Target, a putative Fis-like DNA-binding protein from Gammaproteobacteria: MESRAIAAQSDRSGSAQPSESESAGVGPIQACVRETLVDYFARLNGYECLDLYRMVLEEVELPLLQVVMAESGGNQSKAARMLGINRGTLRKKLRQYGLED

Starting binder, a 121-residue nanobody numbered sequentially along its chain: QVQLVESGGALVQPGGSLRLSCAASGFPFAVYVMRWYRQAPGKEREWVAGIEALSGTTSYEDSVEGRFTISRDDARNTVYLQMNSLKPEDTAVYYCAAGSGFSRSREPKYWGQGTQVTVSS

This is the structural model for those sequences.
């Protein structure tokens, strides 16, 4: 039985090294968001995409607030400093996500 | 038009098993968080289990964890609930629900009509 499976010879251009121009500047969060959205659009199958901006922000903001509040021991002033936002903004976001006691 | 159609509900004895199915159409199932809820007579509807679209991450209400398994088949637009070690307190109408987004934090957008599960000797 004979099969002509030798069709990938164009891949032997000799330069297989990955580009390193931005590897140090592309962190796991950026890569995760990009990969997730590429997969999302591939699966959307032509349906209308609505509310995507808030969908992505909620996925990032929620764990960000949870981890920082835990790290600060529930101290909102300390958490606000860690996040680089004012305390009023932090309290509004905590209320939005149901994290305010 | 959106449809969620549950099936597989039955009368079973305690300790028995059932597999519920929910066939979906009319929306991009593969990017929706799918959930099961249940409502016992005289009680409020409660969340039972959920499965995220892209990650496939599953989650369960405490009283069913270890006994129930949620799964999805995106090629068939179907979500399942395998129910083992059934107890009388699992008696309820079970509803399939779908919510847009990446996580279970968003309210369900679409609901099925429900399928009755009765566990009694």

The site was mostly helical and combined nonpolar and charged surfaces. The binder's CDR1 (Pro28, Ala30 and Val31) lay across target Tyr40, Arg43, Leu44 and the loop residue Tyr47. Leu54 of CDR2 also met target Tyr40 and Arg43, and framework Asp74 formed a salt bridge with that arginine. In CDR3, Phe102 occupied a largely hydrophobic patch, while Ser103 and Arg106 engaged the target's acidic Asp51, Glu58 and Glu59. All structures and all effects on binding were computed, not measured.

With the mutation of binder Val31 to Met in place, predicted binding fell relative to the starting sequence, which remained the working design. This CDR1 valine had rested against target Tyr40 and Arg43, whereas the variant could not be placed reliably. A longer, more flexible side chain may have fitted poorly where the compact valine sat.

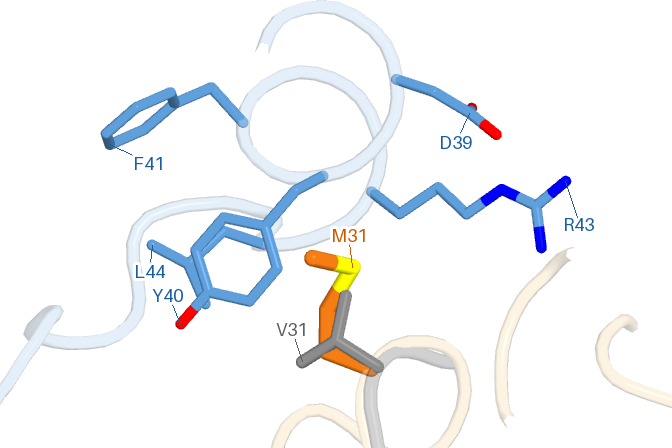
Val31 to Met overlaid on the earlier pose, with the old side chain gray, the new one orange and target residues, including Tyr40, Arg43 and Leu44, blue. Dashes in these pictures mark polar contacts in a single prediction; the text goes by what most predictions agree on, which may be fewer bonds.

The predicted affinity conferred by mutating binder Pro28 to Val trailed that of the working design. Proline had packed against target Leu44 and Tyr47, and no dependable pose emerged with valine. Since both residues are nonpolar, the ring's shape or its restraint of the CDR1 backbone probably mattered.

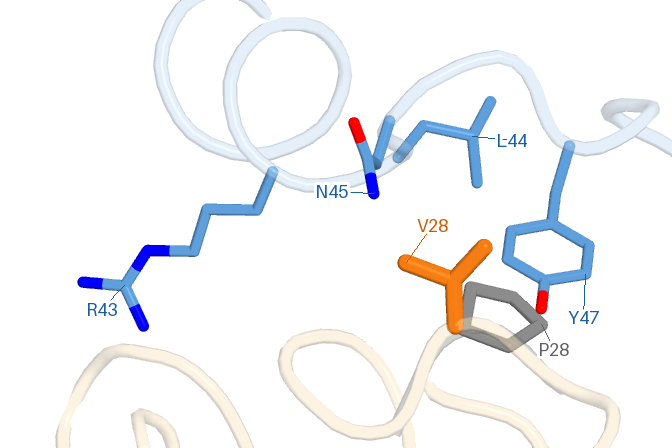
Pro28 to Val overlaid on the earlier pose, near target Leu44 and Tyr47.

Modeling suggested that mutating binder Gly26 to Val loosened binding. This CDR1 glycine had only grazed target Tyr47, and the variant's position was uncertain, so the contacts explained little. Glycine can adopt backbone angles that a branched residue resists, which may have helped shape the loop.

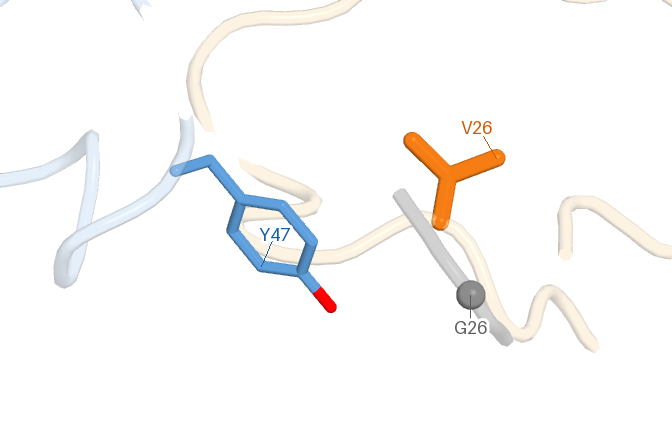
Gly26 to Val overlaid on the earlier pose, near target Tyr47.

When the mutation of binder Phe102 to Arg was modeled, the complex was destabilized. The CDR3 ring had nestled among target Thr36, Tyr40, Leu52, Met55, Val56 and Glu59, and the variant found no convincing binding mode. Burying a charge in this mostly nonpolar patch was probably costly, even with Glu59 nearby.

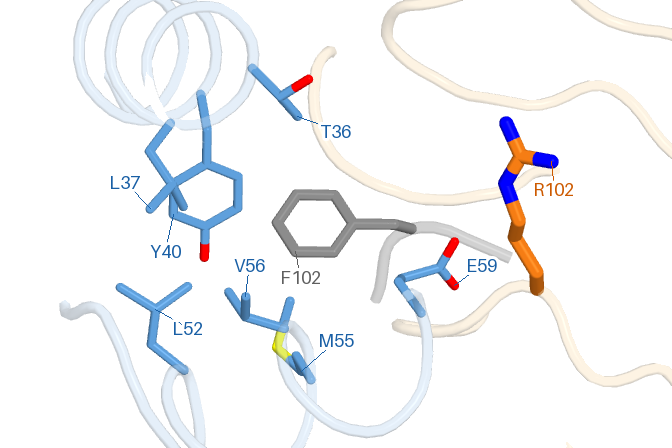
Phe102 to Arg overlaid on the earlier pose, among target Tyr40, Leu52, Met55, Val56 and Glu59.

Applied to the working design, the mutation of Ser105 to Ile was predicted to favor binding. Serine had made no lasting contact, but isoleucine reached from CDR3 to target Glu58, Glu59 and Leu62, plausibly covering the leucine and the aliphatic stems of the glutamates. A backbone hydrogen bond also appeared between binder Ala53 and target Arg43. Ile105 was carried forward.

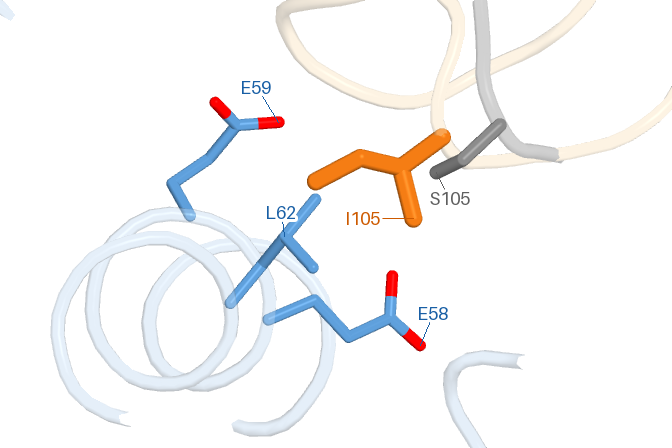
Ser105 to Ile, with target Glu58, Glu59 and Leu62.

With binder Ile105 mutated to Tyr, predicted binding fell sharply. The packing against target Glu58, Glu59 and Leu62 vanished, tyrosine found no stable partner, and binder Ser103 lost a hydrogen bond to target Glu59. The large ring seemed unable to settle on this surface, and isoleucine was retained.

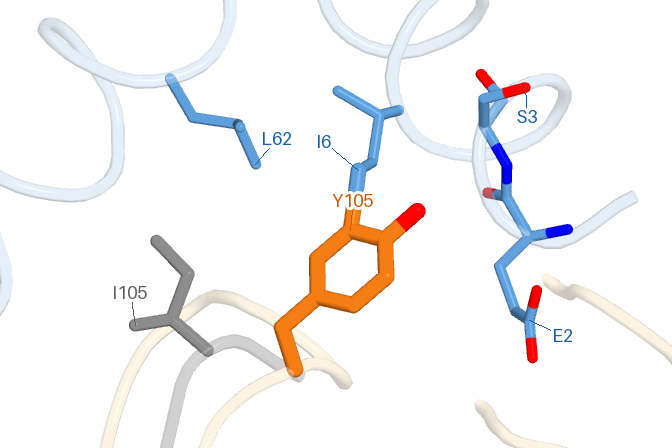
Ile105 to Tyr, with the earlier binder overlaid on the new pose, near target Glu2, Ser3, Ile6 and Leu62.

The computed affinity after mutating binder Ser103 to Thr trailed that of the working design. Threonine kept the backbone and side-chain hydrogen bonds to target Glu59 and also packed against it. However, binder Ile105 lost contact with that glutamate, and binder Ala53 lost its bond to target Arg43. The added methyl group may have crowded an already close fit.

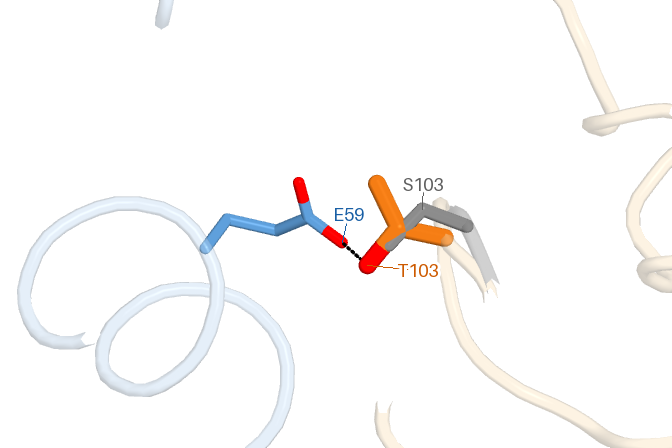
Ser103 to Thr, with target Glu59.

The modeled complex suggested that mutating binder Arg104 to Phe tightened binding. Neither residue touched the target consistently, so the contacts did not account for the gain. An effect on the conformation of CDR3, between the interface residues Ser103 and Ile105, was one possibility. Phe104 joined Ile105 in the working design.

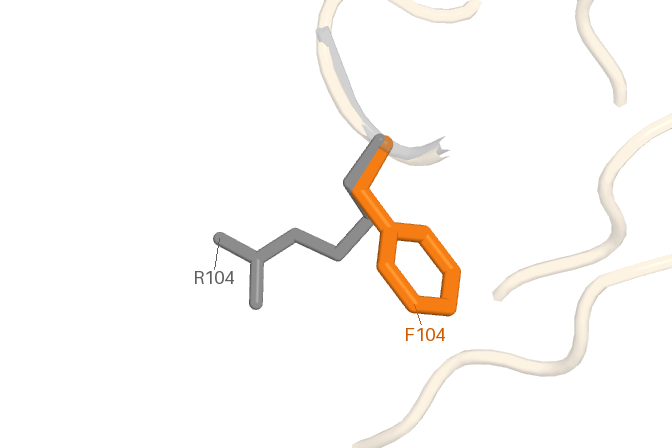
Arg104 to Phe, with no target residue close enough to show.

When the binder mutations Gly26 to Met and Phe102 to His were modeled together, the complex was greatly destabilized. Glycine had brushed target Tyr47 and phenylalanine had filled the patch around target Tyr40 and Met55, but the variant gave no reliable pose. A smaller, more polar ring or an altered CDR1 backbone could each have contributed.

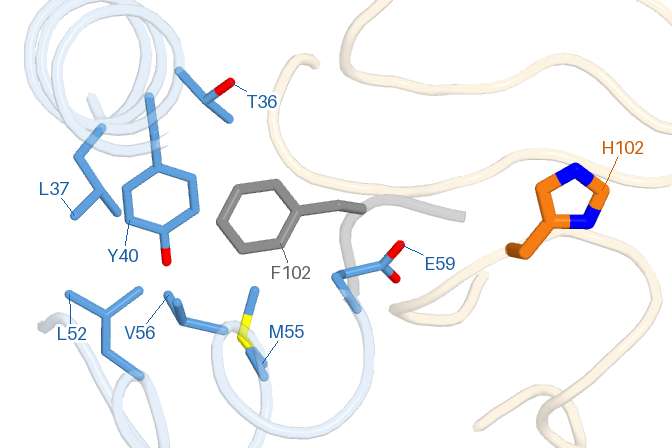
Phe102 to His overlaid on the earlier pose, among target Tyr40, Leu52, Met55 and Val56.

Applied to the working design, the mutation of Lys109 to Gln was predicted to be roughly neutral for binding. This CDR3 position had no persistent target contact before or after, consistent with its charge mattering little. The mutation was not kept.

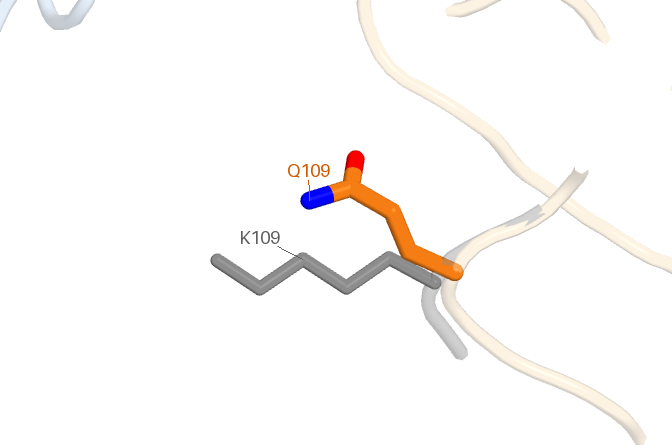
Lys109 to Gln, with no target residue close enough to show.

With binder Phe29 mutated to Val, predicted binding stayed about level. Neither side chain engaged the target steadily from CDR1, although contacts shifted elsewhere. Binder Ile105 gained packing against target Tyr97, while binder Phe102 lost touch with target Leu52. Target Arg43 lost its contacts with binder Ala53 and Leu54 and came near the like-charged binder Arg72. These changes may have offset one another, and the working design was left as it was.

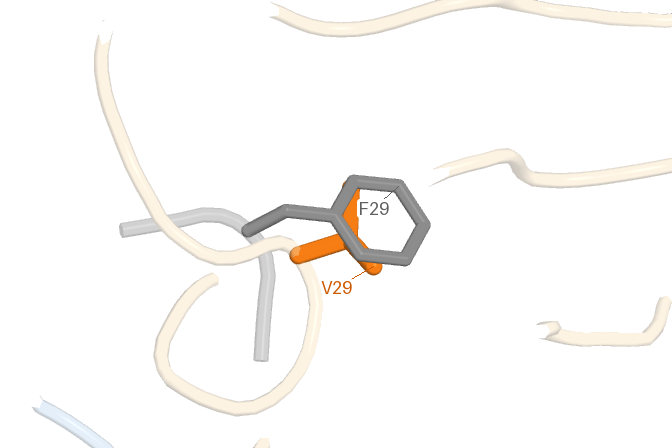
Phe29 to Val, with no target residue in the immediate vicinity.

The predicted affinity conferred by mutating binder Phe102 to Met fell short of that of the working design. Methionine still touched target Thr36, Tyr40, Met55 and Glu59 but no longer reached Leu52 or Val56, although binder Ile105 gained contact with target Tyr97. Hydrophobicity alone appeared insufficient, as the slender chain covered less of the patch than the ring had.

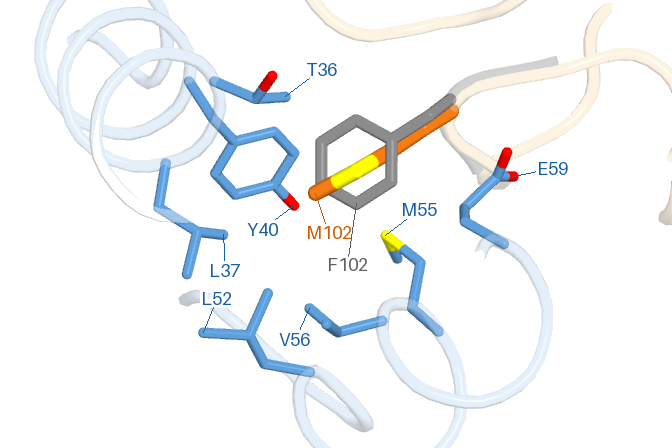
Phe102 to Met, among target Thr36, Tyr40, Leu52, Met55, Val56 and Glu59.

Modeling suggested that mutating binder Ala30 to Trp loosened binding substantially. In the working design this CDR1 alanine only skimmed target Arg43, and the variant could not be positioned with confidence. A light contact did not necessarily mean spare room, and the indole may have obstructed the approach of the loop.

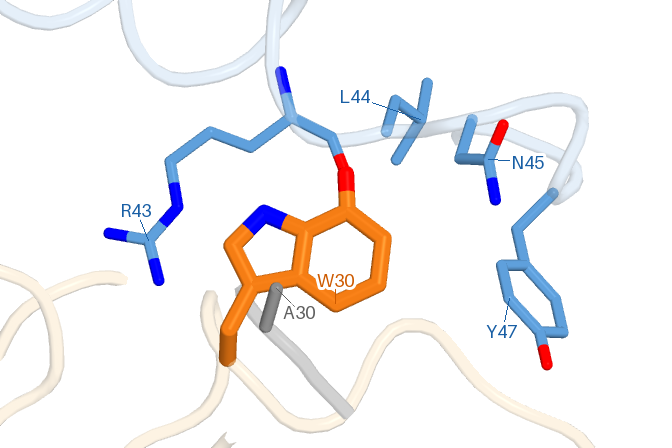
Ala30 to Trp, near target Arg43, Leu44, Asn45 and Tyr47.

When the binder mutations Val31 to Ile and Phe102 to Ile were modeled together, the complex was destabilized. Ile31 preserved the contacts that valine made in the working design, with target Tyr40, Arg43 and Leu44. Ile102 held target Tyr40, Met55 and Glu59 but gave up Thr36, Leu52 and Val56. A backbone hydrogen bond formed between binder Phe27 and target Tyr47, while that between binder Ala53 and target Arg43 disappeared. Reduced packing in CDR3 was a plausible cause, but neither mutation was examined alone.

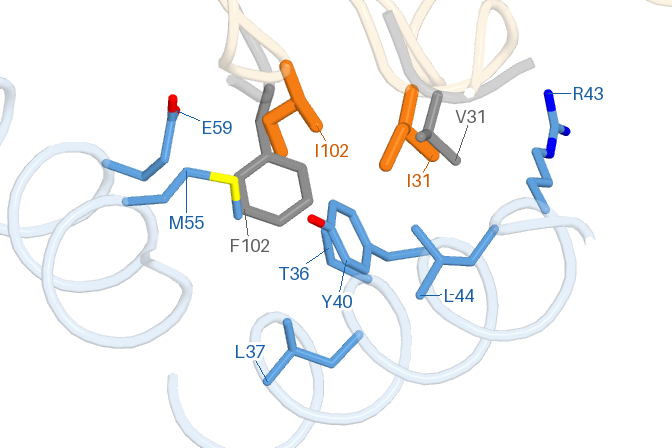
Val31 to Ile and Phe102 to Ile, with target Tyr40, Arg43, Leu44, Met55 and Glu59.

Applied to the working design, the mutation of Gly101 to Leu was predicted to disfavor binding strongly. Glycine had made only glancing contact with target Met55, and no well-defined complex was obtained with leucine. Adding a side chain may have crowded the target or distorted the stretch of CDR3 that presented Phe102.

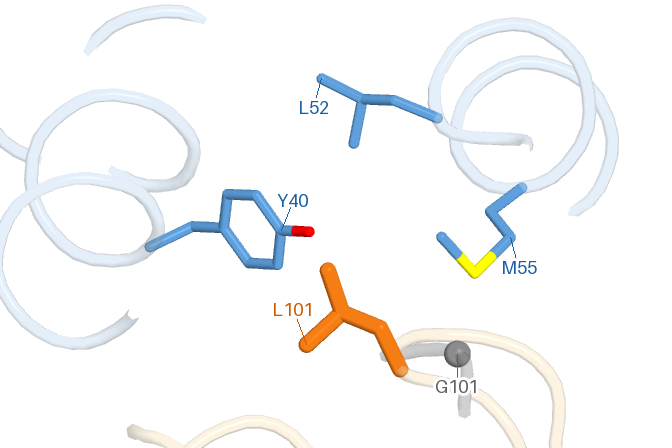
Gly101 to Leu, near target Tyr40, Leu52 and Met55.

With binder Val31 mutated to Glu, predicted binding dropped steeply. Valine had been seated against target Tyr40, Arg43 and Leu44, whereas the variant had no trustworthy pose. Although glutamate can pair with arginine, the cost of desolvating a carboxylate beside the tyrosine and leucine probably outweighed any attraction.

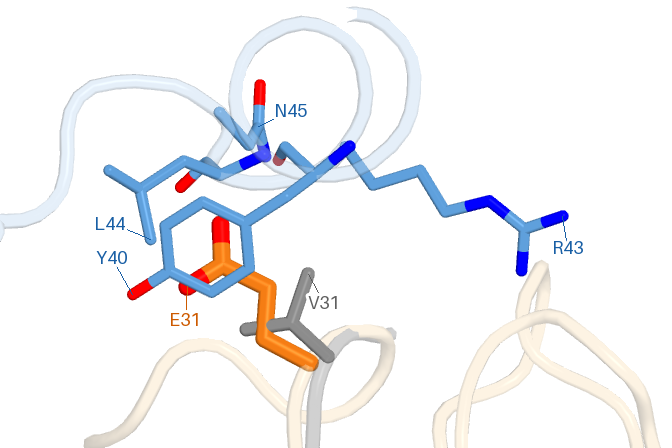
Val31 to Glu overlaid on the earlier pose, near target Tyr40, Arg43 and Leu44.

The computed affinity conferred by the binder mutations Leu54 to Trp and Phe102 to Val lagged far behind that of the working design. Leucine had lain against target Tyr40 and Arg43, and phenylalanine against the same tyrosine and the adjoining hydrophobic patch. The variant's binding mode was unresolved, and the effect of added bulk in CDR2 could not be separated from that of lost bulk in CDR3.

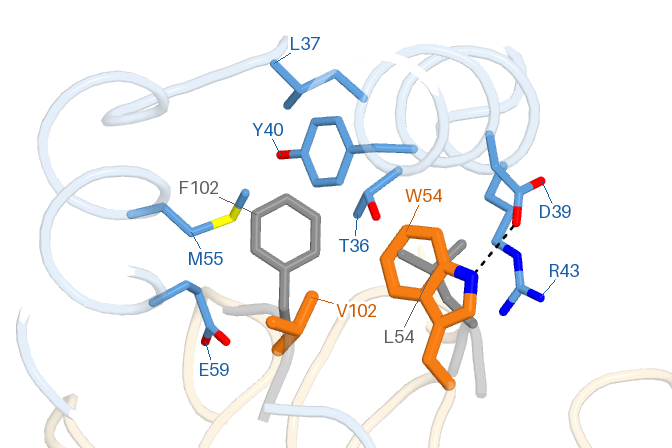
Leu54 to Trp and Phe102 to Val, with target Thr36, Asp39, Tyr40, Arg43 and Met55.

Modeling suggested that mutating binder Ala30 to Phe greatly loosened binding. Alanine's contact with target Arg43 had been marginal, and the variant yielded no credible placement. The similar result with tryptophan supported the inference that this position lacked room for an aromatic ring.

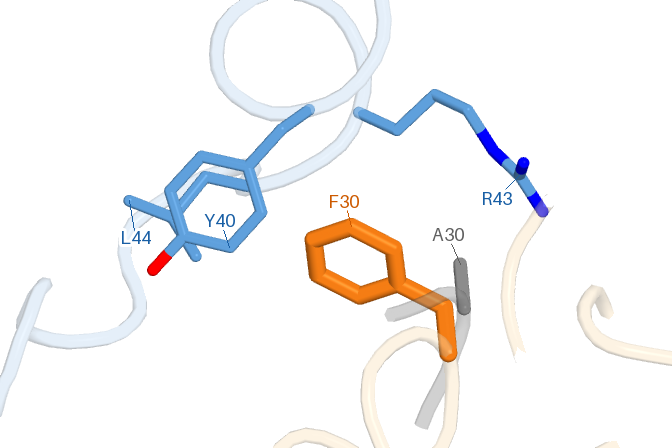
Ala30 to Phe, near target Tyr40, Arg43 and Leu44.

When the binder mutations Phe29 to Val and Glu52 to Thr were modeled together, the complex was stabilized, and both were kept. Neither position held a steady target contact before or after. Binder Ile105 gained target Tyr97, while target Arg43 lost binder Ala53 and Leu54 and came close to binder Arg72. These shifts had also occurred with Val29 alone, which was about neutral, so they did not explain the gain. The comparison pointed instead to Thr52 in CDR2, acting alone or with Val29, perhaps by removing a negative charge from a binder facing an acidic site.

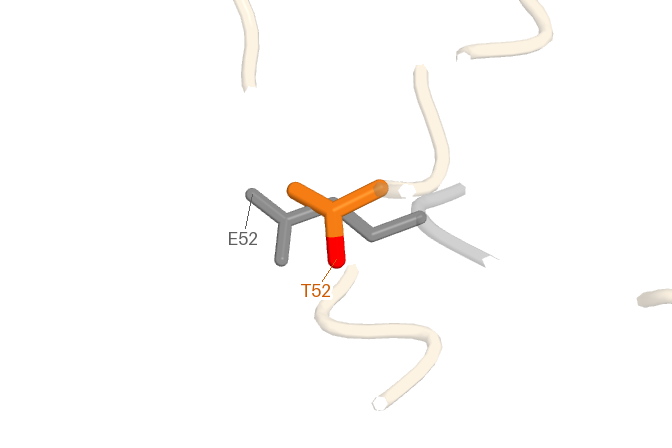
Glu52 to Thr, with no target residue close enough to show.

The best design overall combined Phe29 to Val, Glu52 to Thr, Arg104 to Phe and Ser105 to Ile. It was predicted to bind far better than the starting nanobody, and its interface was modeled with confidence.

Its sequence was: QVQLVESGGALVQPGGSLRLSCAASGFPVAVYVMRWYRQAPGKEREWVAGITALSGTTSYEDSVEGRFTISRDDARNTVYLQMNSLKPEDTAVYYCAAGSGFSFIREPKYWGQGTQVTVSS

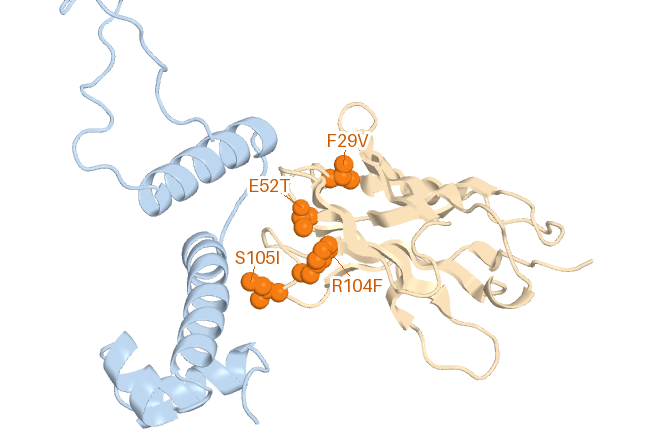
The whole final complex, with the target pale blue, the binder pale orange and the side chains that differ from the start as orange spheres.

Taken together, the predictions favored a binder anchored by CDR3. Phenylalanine at position 102 covered target Thr36, Tyr40, Leu52, Met55, Val56 and Glu59, and every variant that replaced it fared worse. Serine was preferred to threonine at 103 for hydrogen bonding to target Glu59, and the branched, aliphatic isoleucine was preferred to serine or tyrosine at 105, against target Glu58, Glu59, Leu62 and Tyr97. Binder Arg106 formed salt bridges with target Asp51 and Glu58, as did binder Asp74 with target Arg43, although neither was varied.

Around target Tyr40, Arg43, Leu44 and Tyr47, the models favored the binder's compact, nonpolar Pro28, Ala30 and Val31, with binder Leu54 alongside on target Thr36, Asp39 and Tyr40. Away from direct contact, they favored Phe104, and Thr52 together with Val29, for reasons that remained uncertain. They argued against charge at binder positions 31 and 102, a long side chain at 31, aromatic rings at 30 and 105, and bulkier replacements for Gly26 and Gly101.